The antibody covered a patch of the fimbrial protein FimG made of neighbouring β-strands and the loops that adjoin them. The surface was largely polar, with exposed isoleucines set among threonines, serines and asparagines. The binder was an Fv, and mutations were applied to the baseline, meaning the best design at that point. All structures and outcomes here came from computation, and no affinity was measured.

The target sequence was: MTAIVTGSTDNTGYYKNEGTAENIQIELRDDQDATLKNGDSKTVIVDEITRNAQFPLKARAITVNGNASQGTIEALINVIYIWQ

The starting Fv was: VH: EVQLQESGPSLVKPSQTLSLTCSVTGDSITNGFWSWIRKFPGNKLEYMGYIVSDGRTIYHPSLKSRISITRDTSKNQYYLQLNSVTTEDTATYYCARNLGEYWGQGTSVTVSS VL: DIVLTQSPATLSVTPGDSVSLSCRASQSVSNKLHWYQQKSHESPRLLIKYASTLESGIPSRFSGSGSGTDFTLSINSVETEDFGMYFCQQFLSALFTFGGGTKLEIK

Modelled complex:
Amino acid sequence: MTAIVTGSTDNTGYYKNEGTAENIQIELRDDQDATLKNGDSKTVIVDEITRNAQFPLKARAITVNGNASQGTIEALINVIYIWQ
Amino acid sequence: EVQLQESGPSLVKPSQTLSLTCSVTGDSITNGFWSWIRKFPGNKLEYMGYIVSDGRTIYHPSLKSRISITRDTSKNQYYLQLNSVTTEDTATYYCARNLGEYWGQGTSVTVSS
Amino acid sequence: DIVLTQSPATLSVTPGDSVSLSCRASQSVSNKLHWYQQKSHESPRLLIKYASTLESGIPSRFSGSGSGTDFTLSINSVETEDFGMYFCQQFLSALFTFGGGTKLEIK
């Protein structure tokens, strides 16, 4: 199974903060600490017994250009699944 | 800034293979997914297919028997091959990043004897 | 395939008018819908993301609304540079599809 991650990005190419904090981006990583930018995909293993798949994700706030302000941090990430 | 540029022939004969190149600057084609989209006469758009970051391809079912999308990461280029073309494949062909956040200029392809 | 039906096919307006363009999906696509503009002799450009989020650099006279099956692109006080084609696109499924387009033209 392939999972594609998508979301809004800003000029840094990372996910845009929809919250109030300025100069903050969201970086998404997989369970192997590889960065998942907008449109990136990952192959996930389907458990043969449960017929479930897990797509573990890590998120962190970053400040690519510095000068982060106080405020909220919010991001909407979409996942598109492809069963193969 | 990400930029995409299509190149290839503007005239292809029926039954031949249409081959197009998309050259990408400003980002690596190993980031995100990379698409081929065409616009027919009459202004209808078709999402033909795309190559995802791990190299898998997804194709429109109507094209699956004739389409191939490949890439060369060392050249930062990806390619369209469309086999056995007919006049119905006459269109402007675009390469695009992801769903369509960046588009190439488009290349007009006519399929004619 | 998820079919997107855009209406009207052509909309003739005078600059300064406010207009709404419709996109209807054959099944729910949640908010997984983008809007694109294509002017004559140009490539399409992204206007609205996720039904309602304005793309960076797009004038605020453009807005999007809707969810599920019925979506609207609104232009408040059309300007001469706004004439051209408008397309909706769904990405709920991995087989992405476009609507048939609406042509916005000068009256």
């Amino acid at each position: 199974m392939t999972a594609i991650v998508t979301g809004s990005t800003d000029n840094t190419g990372y996910y845009k903060n929809e919250g109030t904090a300025e100069n903050i981006q969201i970086e998404l990583r997989d369970d192997q600490d590889a960065t998942l930018k907008n449109g990136d995909s990952k192959t996930v293993i389907v458990d043969e017994i449960t017929r479930n798949a897990q797509f573990p994700l890590k998120a962190r706030a970053i400040t690519v250009n510095g000068n982060a302000s106080q405020g909220t941090i919010e991001a909407l990430i979409n996942v598109i699944y492809i069963w193969q | 800034e990400v930029q995409l540029q299509e190149s290839g022939p503007s005239l292809v004969k029926p039954s031949q293979t249409l081959s197009l190149t998309c050259s990408v600057t400003g980002d690596s084609i190993t980031n995100g997914f990379w698409s081929w989209i065409r616009k027919f006469p009459g202004n209808k758009l078709e999402y033909m297919g795309y190559i995802v970051s791990d190299g898998r391809t997804i194709y429109h079912p109507s094209l699956k028997s004739r389409i191939s999308i490949t890439r060369d990461t060392s050249k930062n280029q990806y390619y369209l091959q469309l086999n056995s073309v007919t006049t119905e494949d006459t269109a402007t062909y675009y390469c695009a990043r992801n769903l369509g956040e960046y588009w190439g200029q488009g290349t007009s392809v006519t399929v004619s004897s | 395939d998820i079919v997107l039906t855009q209406s009207p096919a052509t909309l003739s307006v005078t600059p300064g008018d406010s207009v709404s363009l419709s996109c209807r999906a054959s099944q729910s696509v949640s908010n997984k819908l983008h809007w694109y503009q294509q002017k004559s002799h140009e490539s399409p450009r992204l206007l609205i993301k996720y039904a309602s989020t304005l793309e960076s650099g797009i004038p605020s006279r453009f807005s999007g609304s809707g969810s599920g099956t019925d979506f609207t692109l609104s232009i408040n006080s059309v300007e001469t540079e706004d004439f051209g084609m408008y397309f909706c696109q769904q990405f709920l499924s991995a087989l992405f599809t476009f609507g048939g387009g609406t042509k916005l033209e000068i009256k």

Binder residues carry the prefix H: or L: for the heavy or light chain, and target residues carry none. Numbering runs sequentially along each chain and does not follow an antibody scheme.

In the starting model, the heavy chain met the strand from G39 to T43 and reached across to T2, I4 and I82. H:N98 and H:E101 of CDR-H3 hydrogen-bonded to the loop residue N38. The light chain lay over T6, G7 and S8 and along the strand bearing N78, I80 and I82.

The first variant combined H:D54E in CDR-H2 with L:K32N in CDR-L1, and the pair was predicted to be beneficial. H:D54 had only hydrogen-bonded to T43. The glutamate kept that interaction, also bonded to the T43 backbone, and lay against S41, K42 and T43, as though its extra methylene let it settle along the strand. On the light chain, asparagine preserved the hydrogen bond to N78 but gave up the lysine's packing against it. The new contacts pointed to H:E54 as the source of the gain, although neither mutation was tested alone. Both entered the baseline.

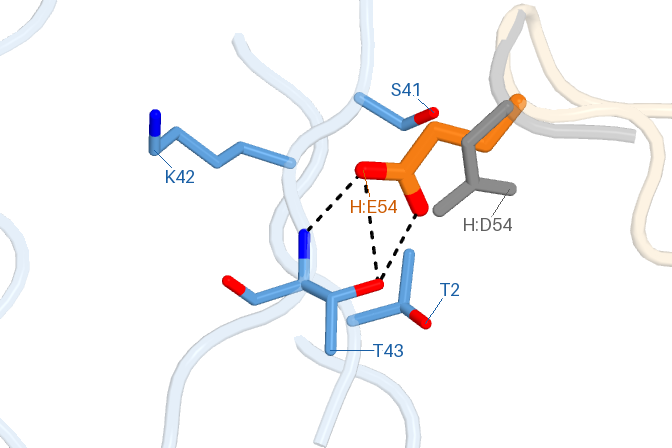
H:D54E is shown beside T2, S41, K42 and T43, with the old side chain in gray, the new one in orange and the target's residues in blue. These views use one predicted model apiece and draw its polar contacts as dashes; only those that persist from model to model count as bonds in the text.

With H:S53I and H:R56N, both in CDR-H2, predicted binding was far weaker. In the baseline, H:S53 hydrogen-bonded to the side chain and backbone of S41, and H:R56 to T2 and Q84. The variant could not be placed on the target with confidence, so its own contacts were unknown. Isoleucine has no hydroxyl to offer S41, and asparagine has much less reach than arginine. Either could have caused the loss, and both were discarded.

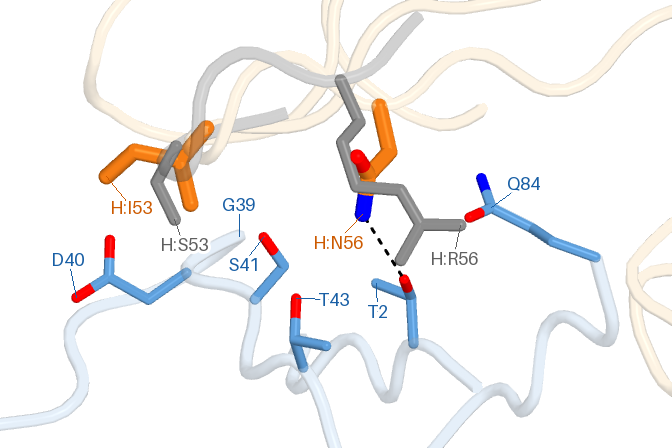
H:S53I and H:R56N are shown with T2, G39, D40, S41, T43 and Q84.

Pairing H:S53N with L:A94L in CDR-L3 was expected to hurt severely. No reliable binding mode emerged. Asparagine can form hydrogen bonds, but its longer, planar amide may not have fitted where the serine hydroxyl met S41. L:A94 had rested against I82, and a leucine may have crowded a contact that needed only a methyl group. The two effects could not be separated, and the baseline stood.

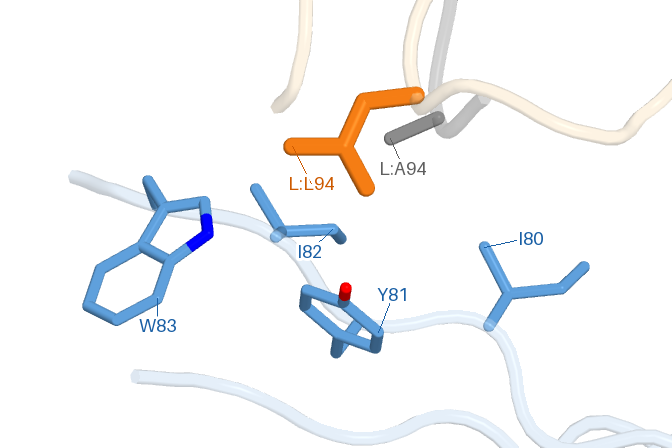
L:A94L is shown near I80, Y81, I82 and W83, with the variant laid onto the earlier design's pose.

H:F33L, alone in CDR-H1, was predicted to be strongly deleterious. The phenylalanine had packed against I4 and G39, and without it the model found no convincing pose. Glycine has no side chain, so it leaves a stretch of backbone exposed that a flat ring can cover well. Leucine is also hydrophobic, but it is smaller and branched, which suggested that shape mattered here as much as hydrophobicity. H:F33 was retained.

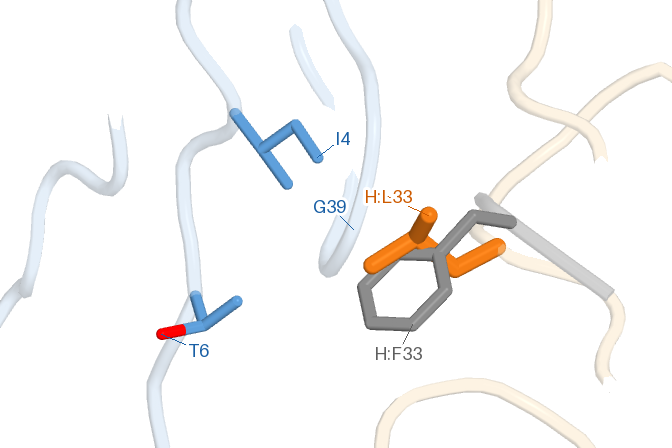
H:F33L is shown with I4, T6 and G39, with the variant superimposed on the earlier design's pose.

Predicted binding was much weaker after H:I58N in CDR-H2. H:I58 had sat against I82, one branched hydrocarbon on another, and the variant's placement became uncertain. Asparagine is similar in size, but its amide would have faced a side chain unable to replace the hydrogen bonds it makes with water. That mismatch was a plausible cause, and the isoleucine stayed.

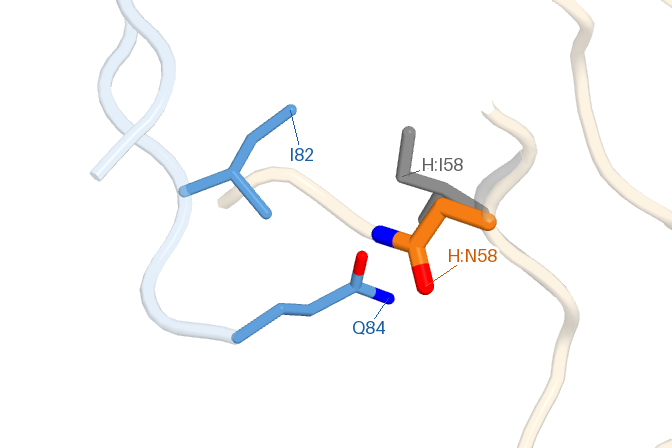
H:I58N is shown beside I82 and Q84, with the variant laid over the earlier design's pose.

A variant carrying H:R97Y in CDR-H3 and L:F91Y in CDR-L3 was expected to hurt greatly. H:R97 had only grazed N38, whereas L:F91 packed on I80, and no dependable pose remained once both were changed. The added hydroxyl at L:91 may have been buried in a nonpolar spot. Alternatively, the arginine at the base of CDR-H3 may have supported that loop's shape, a role its slight target contact would not reveal. Neither tyrosine was adopted.

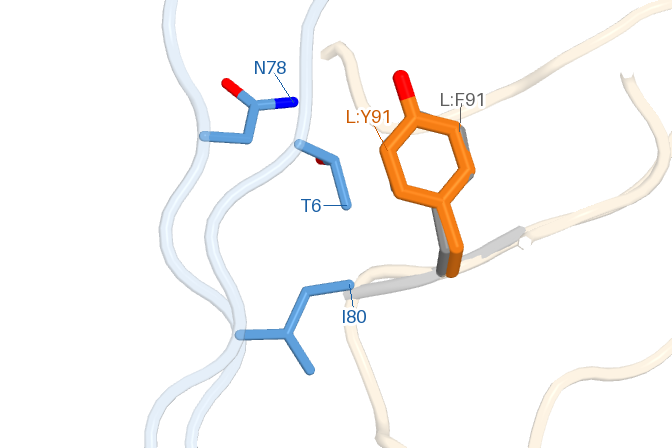
L:F91Y is shown with T6, N78 and I80, with the variant placed on the earlier design's pose.

H:G32V in CDR-H1 together with L:N32G in CDR-L1 was predicted to be highly deleterious. H:G32 had hydrogen-bonded to D40 through its backbone, and L:N32 to N78. The variant yielded no trustworthy model of the complex. Valine restricts backbone conformation and adds bulk, so it may have disturbed the close approach to D40, while glycine at L:32 removed the amide that met N78. The variant was dropped without showing which change cost more.

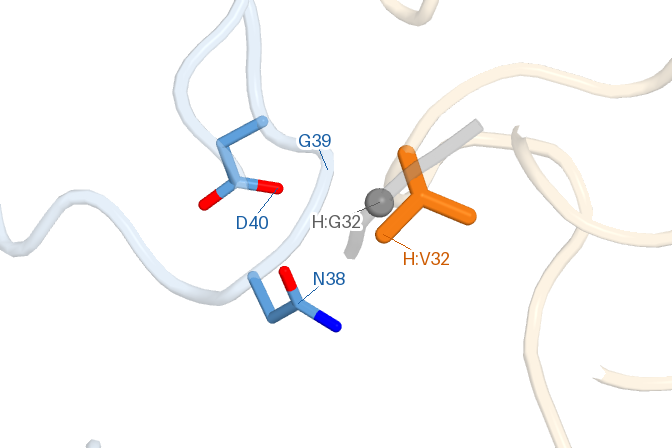
H:G32V is shown next to N38, G39 and D40.

The single mutation L:F96V in CDR-L3 made predicted binding far weaker. L:F96 had packed on I80 alongside L:F91, and the valine variant could not be docked confidently. A much shorter side chain probably left a gap over I80. This position also typically lies where the heavy and light domains meet, so their packing may have suffered too. The baseline kept its phenylalanine.

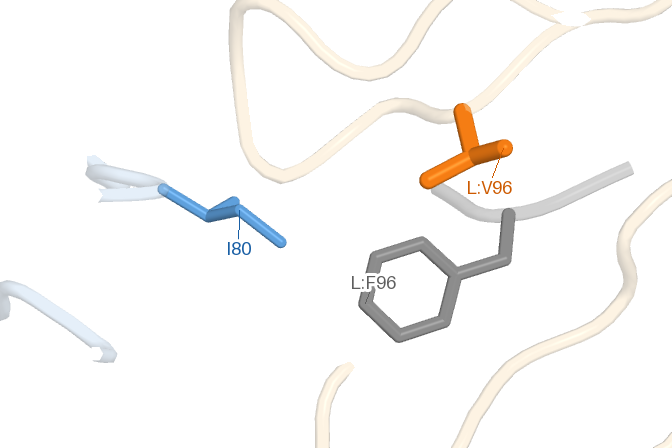
L:F96V is shown beside I80.

H:R56L in CDR-H2 was predicted to be beneficial. The arginine had hydrogen-bonded to T2 and Q84, and the leucine packed against those same residues instead. Exposed hydrogen bonds often contribute little because water competes for them, and a long arginine loses freedom when held in place. A compact nonpolar side chain against the T2 methyl group and the hydrocarbon part of Q84 may have been the better trade. This reading was also compatible with the earlier result for polar H:R56N, though that mutation had not been isolated. H:L56 joined the baseline.

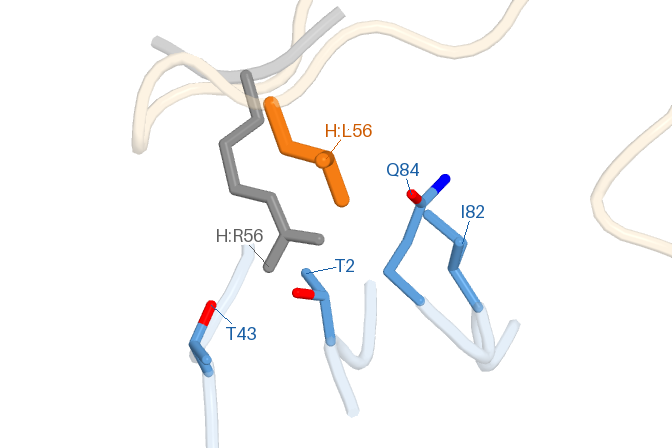
H:R56L is shown with T2, T43, I82 and Q84.

The prediction for H:V52L in CDR-H2 was neutral. Valine packed on I4 and S41, and leucine did the same. The site apparently had room for another carbon but offered it no new partner, so the baseline kept valine.

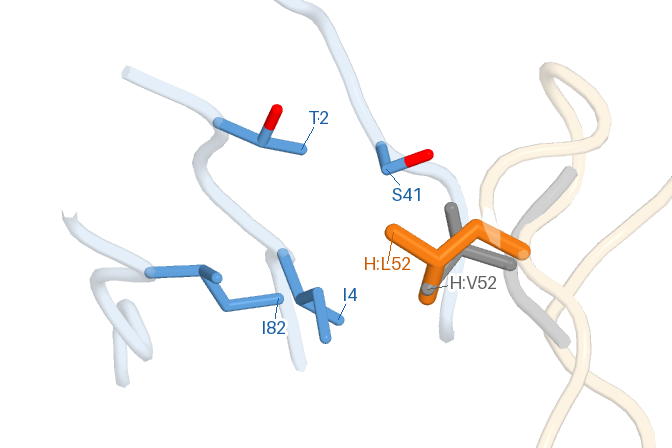
H:V52L is shown among T2, I4, S41 and I82.

Combining H:N31S in CDR-H1 with H:E101D in CDR-H3 was expected to help. H:N31 had made only marginal contact with D40, whereas the serine hydrogen-bonded to it, and a hydroxyl is a good donor to a carboxylate. The shorter H:D101 lost the glutamate's hydrogen bond to N38 and made no consistent contact with the target. Elsewhere, H:E54 gained a backbone hydrogen bond to S41. A closer fit along the D40 to T43 strand may have outweighed the loss at N38, but the individual contributions were unresolved. Both mutations were carried forward.

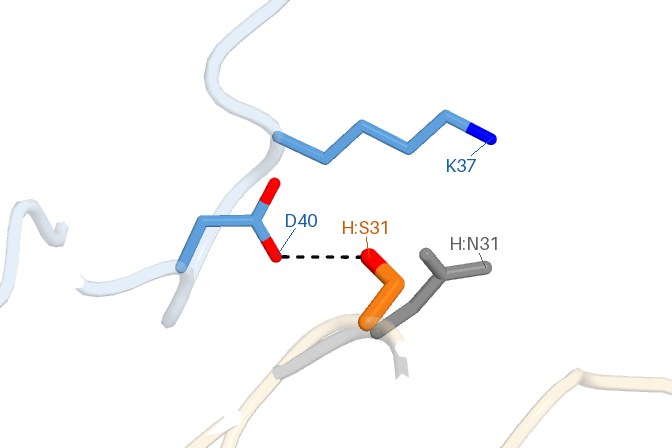
H:N31S is shown near K37 and D40.

H:V52L was tried again on this updated baseline, and predicted binding was essentially unchanged. Leucine once more took over the valine's packing on I4 and S41. This time its neighbours shifted: H:E54 lost its backbone hydrogen bond to S41 and its packing on T43, and H:L56 lost a contact with I82 that it made in the updated baseline. The contacts did not explain why these losses carried no clear cost. Valine remained.

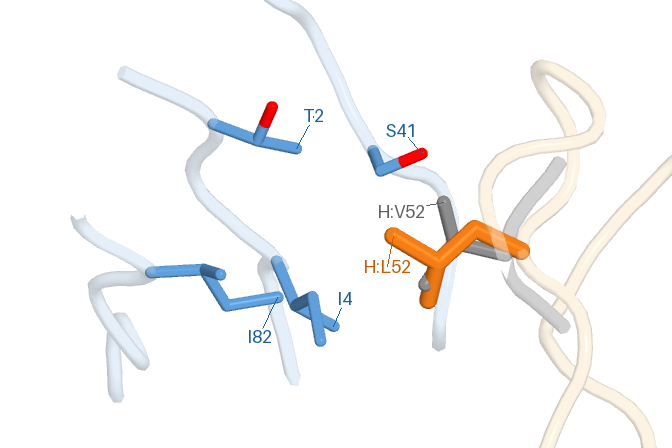
H:V52L is shown on the updated baseline with T2, I4, S41 and I82.

For H:S31D in CDR-H1 with H:S53R in CDR-H2, predicted binding was very much weaker. The serines had hydrogen-bonded to D40 and S41 respectively, and the variant had no well-defined pose. Aspartate at H:31 would have set a negative charge beside D40 in place of a donor. Arginine at H:53 would have put a long, charged side chain where a small hydroxyl had fitted against the strand. Either was a credible cause, and both serines were kept.

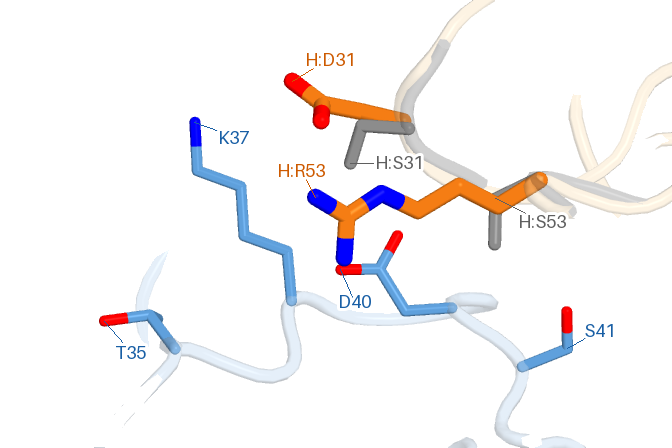
H:S53R and H:S31D are shown with T35, K37, D40 and S41, with the variant laid onto the earlier design's pose.

H:L56M in CDR-H2 was predicted to be neutral. Leucine packed on T2 and I82 in this baseline, and methionine reproduced those contacts. The position seemed to need a medium-sized nonpolar side chain more than one exact shape. With no gain from the swap, leucine stayed.

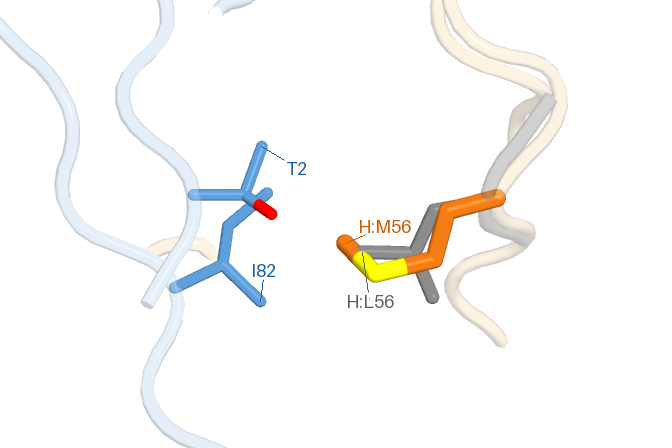
H:L56M is shown beside T2 and I82.

H:S53V and H:I58S, made together in CDR-H2, were predicted to be deleterious, though less severely than the earlier variants at these positions. Valine lost the serine's hydrogen bonds and only brushed S41, while H:S58 scarcely reached I82. H:E54 also lost its packing and backbone hydrogen bond at S41. H:Y50 picked up packing on I82, which may have partly made up for the missing isoleucine. It was unclear why this pair fared better than H:I58N alone, although a small serine may have left room that asparagine did not. The baseline was unchanged.

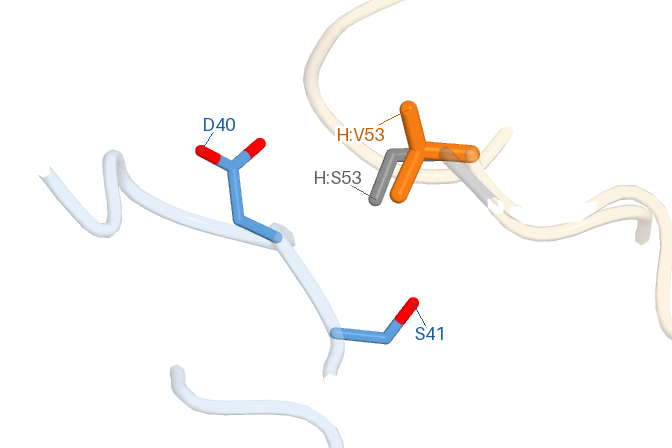
H:S53V is shown next to D40 and S41.

The best design overall carried H:N31S, H:D54E, H:R56L, H:E101D and L:K32N. Its predicted binding was far stronger than that of the starting Fv, and its interface was modelled with moderate confidence.

Its sequence was: VH: EVQLQESGPSLVKPSQTLSLTCSVTGDSITSGFWSWIRKFPGNKLEYMGYIVSEGLTIYHPSLKSRISITRDTSKNQYYLQLNSVTTEDTATYYCARNLGDYWGQGTSVTVSS VL: DIVLTQSPATLSVTPGDSVSLSCRASQSVSNNLHWYQQKSHESPRLLIKYASTLESGIPSRFSGSGSGTDFTLSINSVETEDFGMYFCQQFLSALFTFGGGTKLEIK

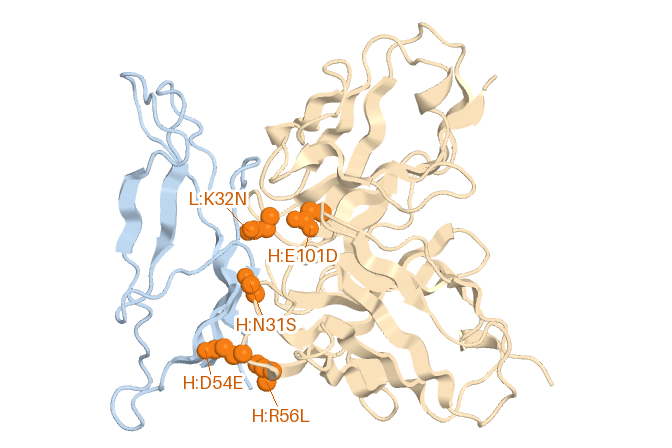
The whole final complex is shown with the target in pale blue, the binder in pale orange and the side chains that differ from the start as orange spheres.

Taken together, the predictions favored a binder that covered FimG's exposed isoleucines with well-fitted nonpolar side chains. The clearest evidence came from single mutations, which supported aromatic rings at H:33, over I4 and G39, and at L:96, over I80, along with isoleucine at H:58 against I82. H:56 did better with leucine or methionine than with arginine, and H:52 accepted valine or leucine. L:F91 and the small L:A94 completed the cover of I80 and I82, though they were changed only in pairs.

Along the D40 to T43 strand, the predictions favored closely matched hydrogen bonding: serine at H:31 and glycine at H:32 for D40, serine at H:53 for S41, and glutamate at H:54 reaching T43. These preferences all rested on paired mutations, but every variant that replaced H:S53 lost predicted binding. On the light chain, L:N32 held N78, while the untested L:K49 and L:Y50 held S8, T6 and G7. The hydrogen bond from H:101 to N38 appeared dispensable. The changes the predictions argued against were shrinking the aromatic rings and putting polar residues at H:58 and, less certainly, adding bulk at H:32 or H:53 or placing an acid beside D40.